# Antibody Fv substitutions against a Bacillota acylphosphatase

The target was an acylphosphatase from Bacillota: MITLQLNVYGFVQGVGFRFFTQRLADSYGDLTGFVKNEMDGSVTIEVRGPKQSVMKFVEDVKRSPAPSGHVDRVSITEIVDEKSYNGFKVIGY

The starting Fv, with heavy (H:) and light (L:) chains each numbered sequentially, was: VH: EVKLQESGGGLVQPGGSLKLSCATSGFTFSEYWMYWVRQTPEKRLEWVAYISPGGGLTYYPDTVKGRFTISRDNAKNTLYLQMSRLKSEDTAMYYCARNERGAGMAYWGQGTTVTVSS VL: DIVLTQSPSSLSASLGDTITITCHASQNDEVVLSWYQQKPGNIPKLLIYKVSSLQTGVPSRFSGSGSGTGFTLTISSLQPEDIATYYCQQLANEHLTFGGGTKLEIK

The predicted pose of the binder on its target:
Amino acid sequence: MITLQLNVYGFVQGVGFRFFTQRLADSYGDLTGFVKNEMDGSVTIEVRGPKQSVMKFVEDVKRSPAPSGHVDRVSITEIVDEKSYNGFKVIGY
Amino acid sequence: EVKLQESGGGLVQPGGSLKLSCATSGFTFSEYWMYWVRQTPEKRLEWVAYISPGGGLTYYPDTVKGRFTISRDNAKNTLYLQMSRLKSEDTAMYYCARNERGAGMAYWGQGTTVTVSS
Amino acid sequence: DIVLTQSPSSLSASLGDTITITCHASQNDEVVLSWYQQKPGNIPKLLIYKVSSLQTGVPSRFSGSGSGTGFTLTISSLQPEDIATYYCQQLANEHLTFGGGTKLEIK
């Protein structure tokens, strides 16, 4: 089990990005966390699950979870503290 | 140069099945969302399916959900549409299209015709 | 699904005219709206994406505008090659929808 924070940059707001990210995370069946928009136009994702699922999810995010979006860059940080999440959620602004 | 080429259309009886293919070249296929869109004899454009770059997400309108399956083989740069329990209203020209990241569908194939008729 | 209603369904205009085609979305769900042109016998061609962004190679006499539920394609200085059917398209949620089309003819 690992937990990553992704800071996602590109054309990632106003295109259903958070909705499609939640759908992508749910498609794995074993991921929890959240996705939220940031004031600077980027998106933050925290994702927790088995390493293999988390790493595949990261690759899918880089290719944009939203068909109308475009991802230029993803910054990845491992969260070493114990965190738990209830499902994978879309968080407001 | 981006190229998309559909194949596999034809005449089929109601209740029949067909599998369409879309061969692609000139771009990194695995990086793009891909679409099937059909144009009816009345010239209406209708979305049929789209699939995520990794193939893990597929989406369908209610009119074809459960009858059609979109898939992709990223190693062969090919998109597929398996059609089953075909109806006369499925008669159309079927196009594959590449989603432009941050834009609409800028690249379309020439289409393949499916005719569902007794 | 978000229903897109185009108007008019057909339009006849003179060379050099400026015309507008409208597309109304049944709900305001952060619609990403695109416009396509389909000339007789041809495949559809993307003109405008993200409401107002012009696709590469499209003449500047085409423009898009709108917000919320109302969107407009404007064609200024009509040319003979603009004879086509025009479609709007949205993808706000899972379901992608097209408008019914507007057939443009030159008098």

All structures and effects on binding described here were computed, and none was measured in an experiment.

## Step 1: L:V32Y

L:V32, in CDR-L1, only grazed the target's G14, V15 and S68. With tyrosine in its place, predicted affinity was essentially unchanged, and the starting Fv remained the working design. The ring packed against F11, V15 and S68, so there seemed to be room for a larger side chain but little reward for filling it.

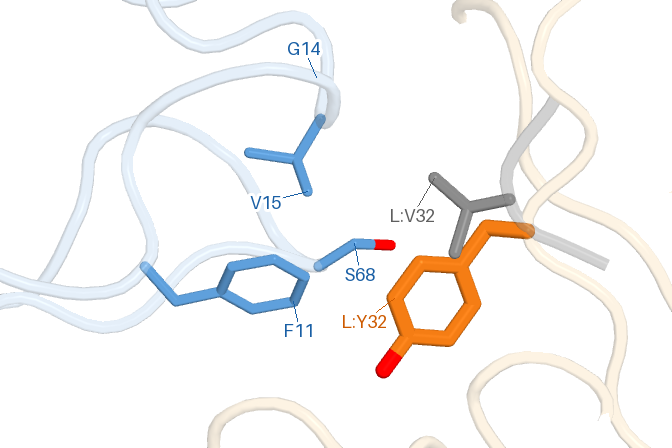
L:V32Y beside target F11, G14, V15 and S68, with the old side chain in gray, the new one in orange and target residues in blue. The close-ups each come from a single predicted structure, whose polar contacts are dashed; the text goes by what most predictions agree on, which may be fewer bonds.

## Step 2: H:Y59K

H:Y59, in CDR-H2, rested against F20 on a target helix. Computed binding fell sharply when it became lysine, and the tyrosine was kept. The variant could not be placed on the target with confidence, so its contacts were unknown. Plausibly, a flexible cation was a poor replacement for a ring against F20, particularly with the positive R23 nearby.

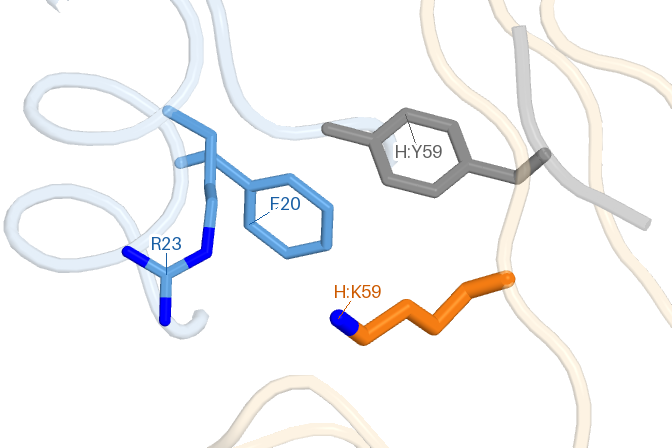
H:Y59K with target F20 and R23.

## Step 3: H:G54R

H:G54, also in CDR-H2, made only glancing contact with the helical residues D60 and R63. Arginine here was expected to enhance affinity, and it entered the working design. The new side chain lay against D60 and R63, formed a salt bridge with D60 and hydrogen-bonded to the target's Y28. Its length and positive charge probably let it engage a carboxylate that glycine had left unused.

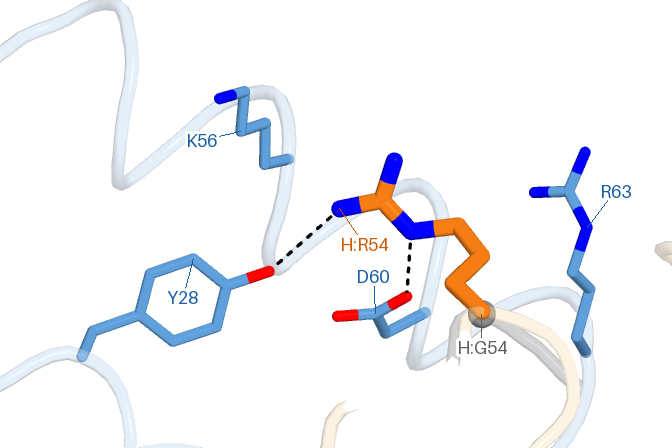
H:G54R with target Y28, K56, D60 and R63.

## Step 4: H:Y50F/H:G102V

H:Y50 in CDR-H2 packed on the target's P67, while H:G102 in CDR-H3 skimmed S68, G69 and H70. Predicted affinity was lower for the pair, which was set aside.

H:F50 now lay against F20 instead of P67, and H:V102 reached F11. H:N99 added packing on P67, and L:E30 met G14 and hydrogen-bonded to the G16 backbone, but H:P53 and H:R54 both lost their packing on R63. That loosening may have outweighed the gains, although it could not be assigned to either substitution.

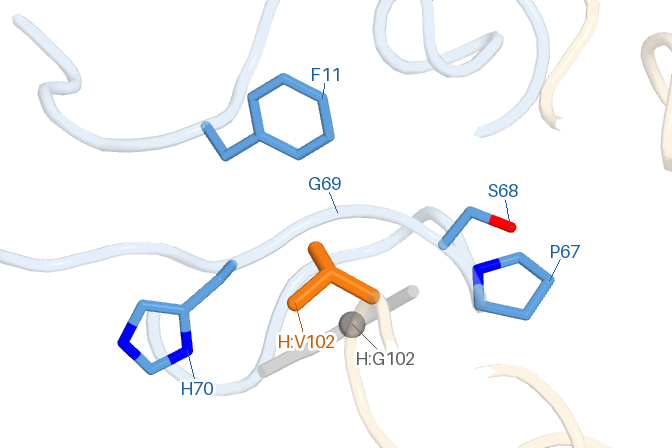
H:G102V with target F11, P67, S68, G69 and H70.

## Step 5: H:R101L/L:K50Y

In the working design, H:R101 of CDR-H3 only brushed H70, and L:K50 of CDR-L2 packed on F11; both target residues lie in strands. Computed binding stayed about level after the double substitution, so neither was carried forward.

H:L101 packed on H70, and L:Y50 kept the F11 contact while hydrogen-bonding to the S68 backbone. L:E30 and L:V32 also settled against G14 and S68, respectively. The two positive charges appeared dispensable in this combination, but the contacts did not explain why closer packing brought no gain.

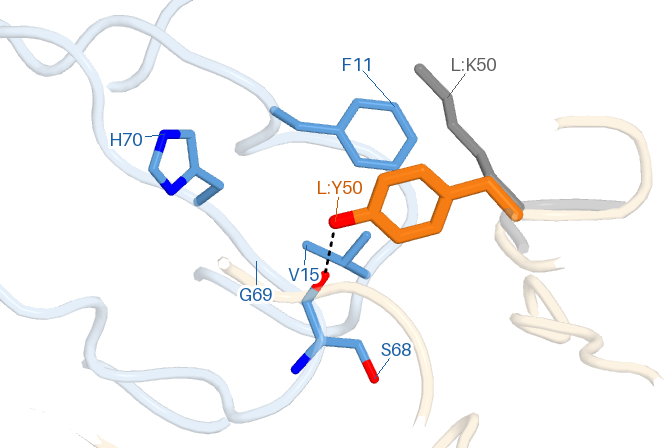
L:K50Y with target F11, V15, S68, G69 and H70.

## Step 6: H:P53S/L:N93L

H:P53 in CDR-H2 leaned on R63, and L:N93 in CDR-L3 had a marginal contact with F20. Together, these substitutions were expected to reduce affinity greatly, and both were dropped.

H:S53 scarcely reached R63, whereas L:L93 packed on F19; L:E30 again met G14, and L:V32 met S68. Proline restricts the backbone as well as offering a nonpolar surface, so its removal may have unsettled CDR-H2. A cost from the leucine could not be excluded.

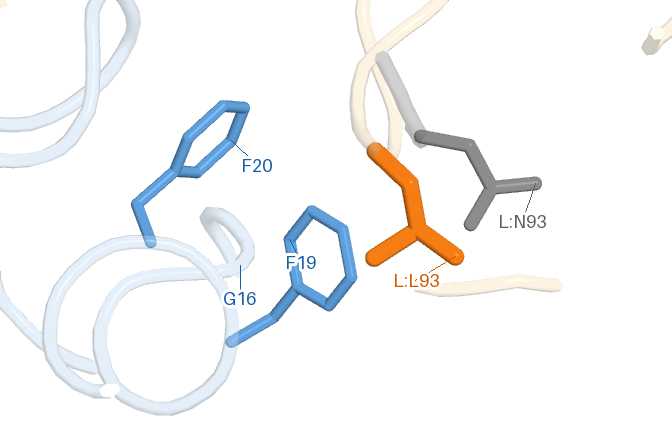
L:N93L with target G16, F19 and F20.

## Step 7: H:Y35N/H:L57M

H:Y35 in CDR-H1 lay just within reach of P67, and H:L57 in CDR-H2 packed against the target's L24. Computed binding went down, leaving the working design as it was.

H:N35 had no persistent target contact, H:M57 still covered L24, and H:A103 gained a main-chain hydrogen bond with S68. The tyrosine may have supported the surface around P67 more than its light contact suggested, though the more flexible methionine could also have contributed.

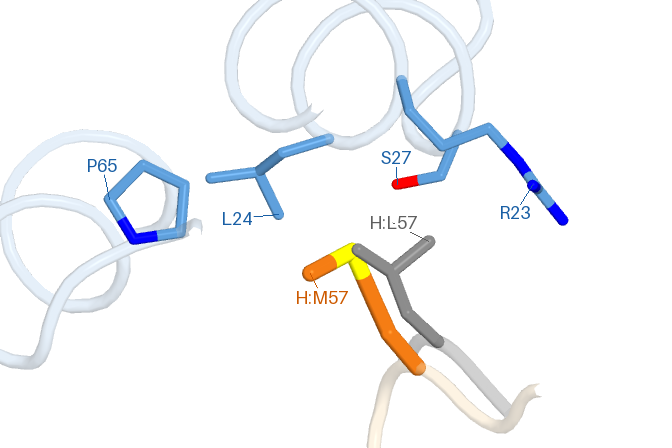
H:L57M with target R23, L24, S27 and P65.

## Step 8: H:R101P

This step exchanged H:R101, with its faint H70 contact, for proline alone. Predicted affinity was lower, and the arginine stayed.

H:P101 merely grazed P67, G69 and H70. As in step 4, H:N99 gained packing on P67 and L:E30 on G14, while H:P53 and H:R54 lost theirs on R63. Since leucine had been tolerated here alongside L:K50Y, the backbone constraint seemed a likelier cause than the lost charge, perhaps by shifting how the Fv sat on the target.

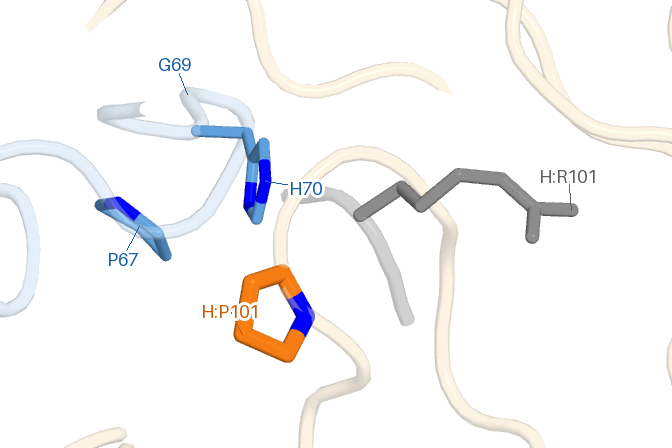
H:R101P with target P67, G69 and H70.

## Step 9: L:K50N

L:K50, which lay against F11, was shortened to a neutral asparagine. Computed binding hardly moved, and lysine was retained. L:N50 still packed on F11, as tyrosine had, suggesting that this contact required neither a particular charge nor a particular shape.

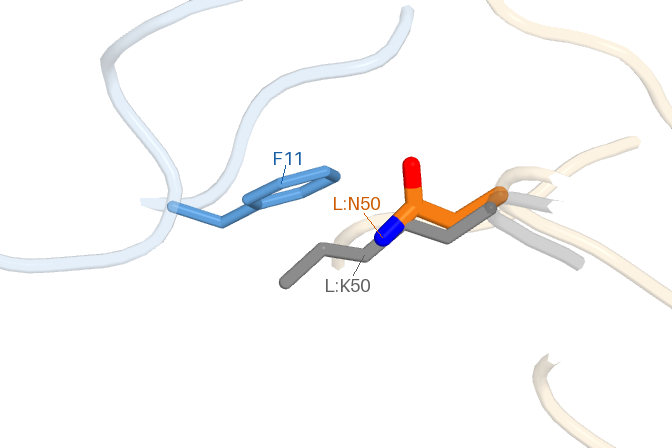
L:K50N with target F11.

## Step 10: H:S30G/H:E31D

H:S30 and H:E31, neighbours in CDR-H1, each touched R63 only lightly. Predicted affinity was higher with both replaced, and the pair joined H:G54R in the working design.

The backbone of H:G30 hydrogen-bonded to R63, and H:D31 formed a salt bridge with it. Glutamate had carried the same charge, so the difference was probably geometric: a shorter acid, perhaps helped by glycine's backbone freedom, met the guanidinium group better. Their individual contributions were not resolved.

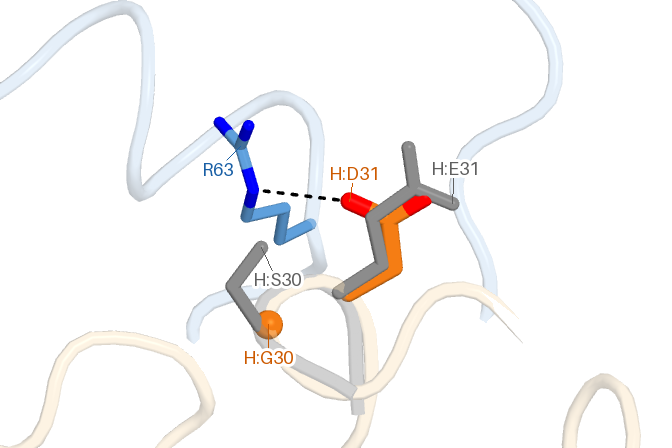
H:S30G and H:E31D with target R63.

## Step 11: L:L91Y

L:L91, in CDR-L3, was one of the side chains packed around P67. Tyrosine was expected to reduce affinity and was not adopted.

The ring lay against S68 instead. Hydrogen bonds appeared between H:Y35 and the P67 backbone, between the main chains of L:A92 and G16, and once more between H:R54 and Y28. These apparently did not make up for losing leucine's nonpolar fit against the proline.

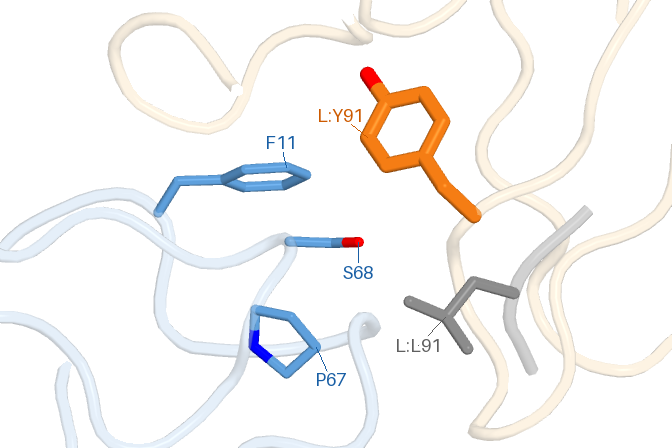
L:L91Y with target F11, P67 and S68.

## Step 12: H:D31A/H:P53R

Both original residues engaged R63, H:D31 through its salt bridge and H:P53 through packing. Computed binding dropped steeply, and the working design kept both.

No reliable model of the complex emerged. Chemically, the pair removed a counter-charge for R63, introduced another cation near it and gave up the proline's rigidity. Any of these could have been responsible.

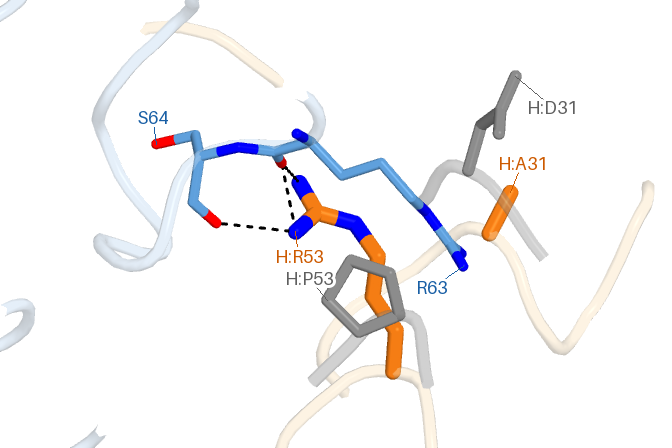
H:D31A and H:P53R with target R63 and S64.

## Step 13: L:V51A/L:N93H

L:V51 in CDR-L2 had no lasting contact with the target, and L:N93 only brushed F20. Computed binding went up, and both substitutions passed into the working design.

L:A51 likewise stayed clear of the target, while L:H93 packed on F19. L:E94 lost its salt bridge with R23, evidently an affordable loss. An imidazole against a phenyl ring offered a plausible explanation for the gain, but an indirect effect of alanine remained possible. Reaching F19 was no guarantee in itself, since leucine had also done so in step 6.

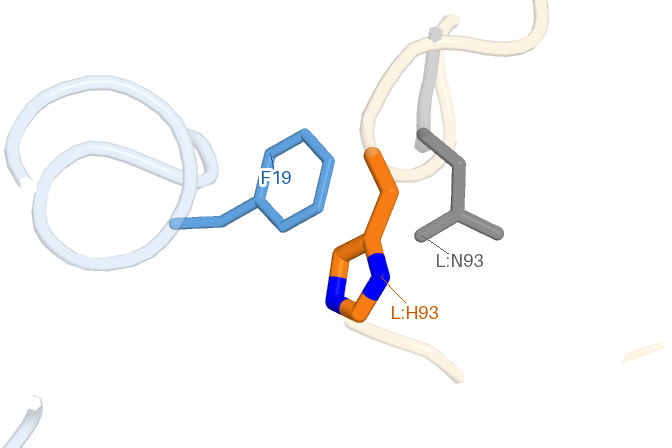
L:N93H with target F19.

## Step 14: H:R54Y/H:R101N

H:R54 bridged to D60 and packed on D60 and R63, at the price of lying close to the like charge of R63. H:R101 by now packed on H70. Replacing both arginines gave a lower predicted affinity, so they stayed.

H:Y54 spread over E59, D60 and R63 and hydrogen-bonded to R63, while H:N101 maintained the H70 contact. The D60 salt bridge was the obvious casualty and may have been worth more than relief from repulsion, although the asparagine's effect was not isolated.

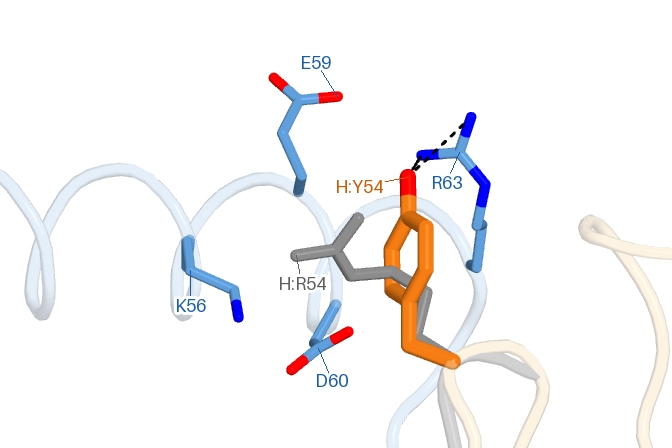
H:R54Y with target K56, E59, D60 and R63.

## Step 15: H:D31A/H:R101S

H:D31 was paired with R63, and H:R101 lay against H70. Predicted affinity was far lower with these two small replacements, and neither was kept.

H:A31 barely reached R63. H:S101 both packed on H70 and hydrogen-bonded to it, and L:E94 recovered its salt bridge with R23. With H70 still engaged, suspicion fell on the missing aspartate, especially as H:D31A had also been part of the large drop in step 12. It was never tested alone, however.

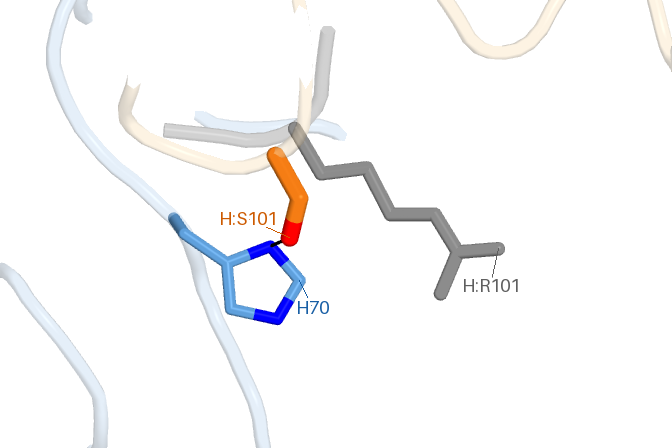
H:R101S with target H70.

## Step 16: H:R54G/L:H93N

This step restored two starting residues, removing H:R54 from D60 and R63 and L:H93 from F19. The reversal was expected to reduce affinity substantially, and the working design stood.

H:G54 kept only a slight contact with D60, whereas L:N93 still packed on F19 in this background. Together with step 3, that pointed to the arginine and its salt bridge as a major loss, without ruling out a share for histidine.

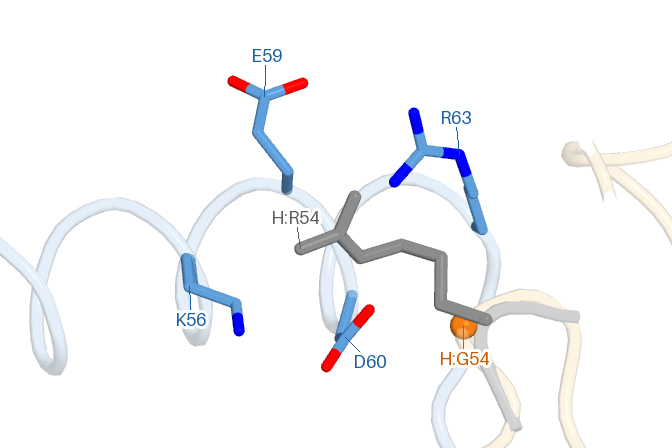
H:R54G with target K56, E59, D60 and R63.

## Step 17: H:Y35H/L:V32I

H:Y35 still sat at the edge of P67, and L:V32 now packed on V15 and S68. Computed binding decreased, and the pair was discarded.

L:I32 made the same contacts as valine, H:H35 had no steady target contact, and H:R54 added packing on E59. Because L:V32 had accommodated even tyrosine, and both variants replacing H:Y35 had lost ground, the heavy-chain substitution seemed the likelier cause.

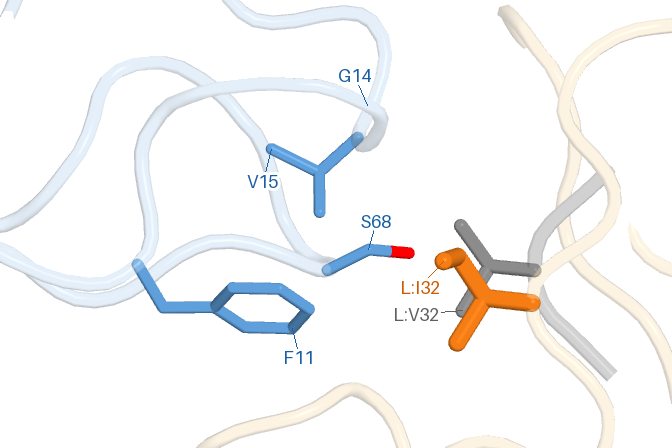
L:V32I with target F11, G14, V15 and S68.

## Step 18: H:Y50F/H:G102P

H:Y50 packed on P67, and H:G102 lightly touched S68, G69 and H70. Predicted affinity was about the same with phenylalanine and proline, so the working design did not change.

H:F50 contacted both F20 and P67, H:P102 reached F11, and H:A103 packed on S68. Unlike in step 4, the P67 contact and the packing on R63 survived. The tyrosine hydroxyl thus appeared dispensable here, hinting that valine had been the earlier problem, although the background had changed in between.

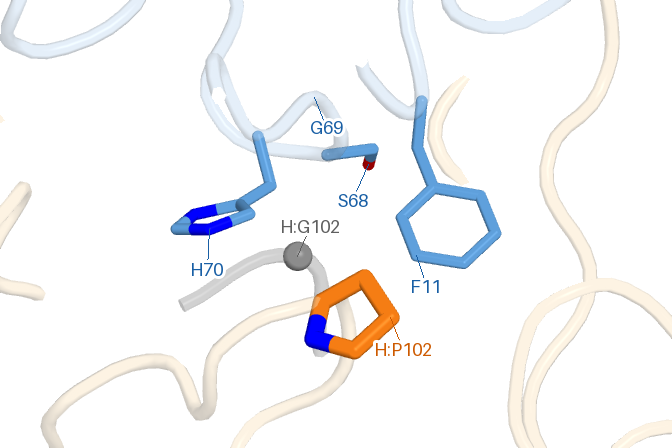
H:G102P with target F11, S68, G69 and H70.

## The final design

The best design was the one reached in step 13, carrying H:S30G/H:E31D/H:G54R/L:V51A/L:N93H. Its predicted affinity was much higher than that of the starting Fv, and its interface was modelled with confidence.

Its sequence was: VH: EVKLQESGGGLVQPGGSLKLSCATSGFTFGDYWMYWVRQTPEKRLEWVAYISPRGGLTYYPDTVKGRFTISRDNAKNTLYLQMSRLKSEDTAMYYCARNERGAGMAYWGQGTTVTVSS VL: DIVLTQSPSSLSASLGDTITITCHASQNDEVVLSWYQQKPGNIPKLLIYKASSLQTGVPSRFSGSGSGTGFTLTISSLQPEDIATYYCQQLAHEHLTFGGGTKLEIK

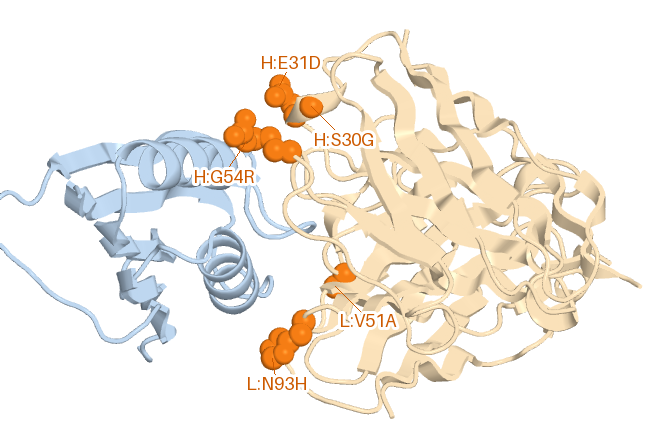
The final complex, with the target in pale blue, the binder in pale orange and side chains that differ from the start as orange spheres.

## What the predictions favored against this target

The target loop from S64 to S68 was held throughout by much the same core in the starting and final designs. H:W33 covered P65, A66 and P67 and hydrogen-bonded to the S64 backbone, H:N99 bonded to the P67 backbone, and H:Y50 and L:L91 packed on P67. Tryptophan and asparagine were never varied at those two positions. The predictions favored an aromatic ring at H:50, leucine over tyrosine at L:91, and keeping H:Y35 nearby.

The clearest computed gains came at the helix bearing D60 and R63, which favored complementary charges: arginine at H:54 for D60, and aspartate at H:31, introduced with H:G30, for R63. H:P53 supplied packing between them. The neighbouring helix suited rings and nonpolar side chains, with H:Y59 on F20, H:L57 on L24 and L:H93, introduced with L:A51, on F19.

The patch around F11 and V15 accepted varied side chains at L:32 and L:50 without a predicted gain. The models argued against lysine at H:59, proline at H:101, and combinations that removed H:D31, H:P53 or H:R54. Extra contacts elsewhere repeatedly failed to raise computed binding when the hold on D60, R63 or P67 was weakened.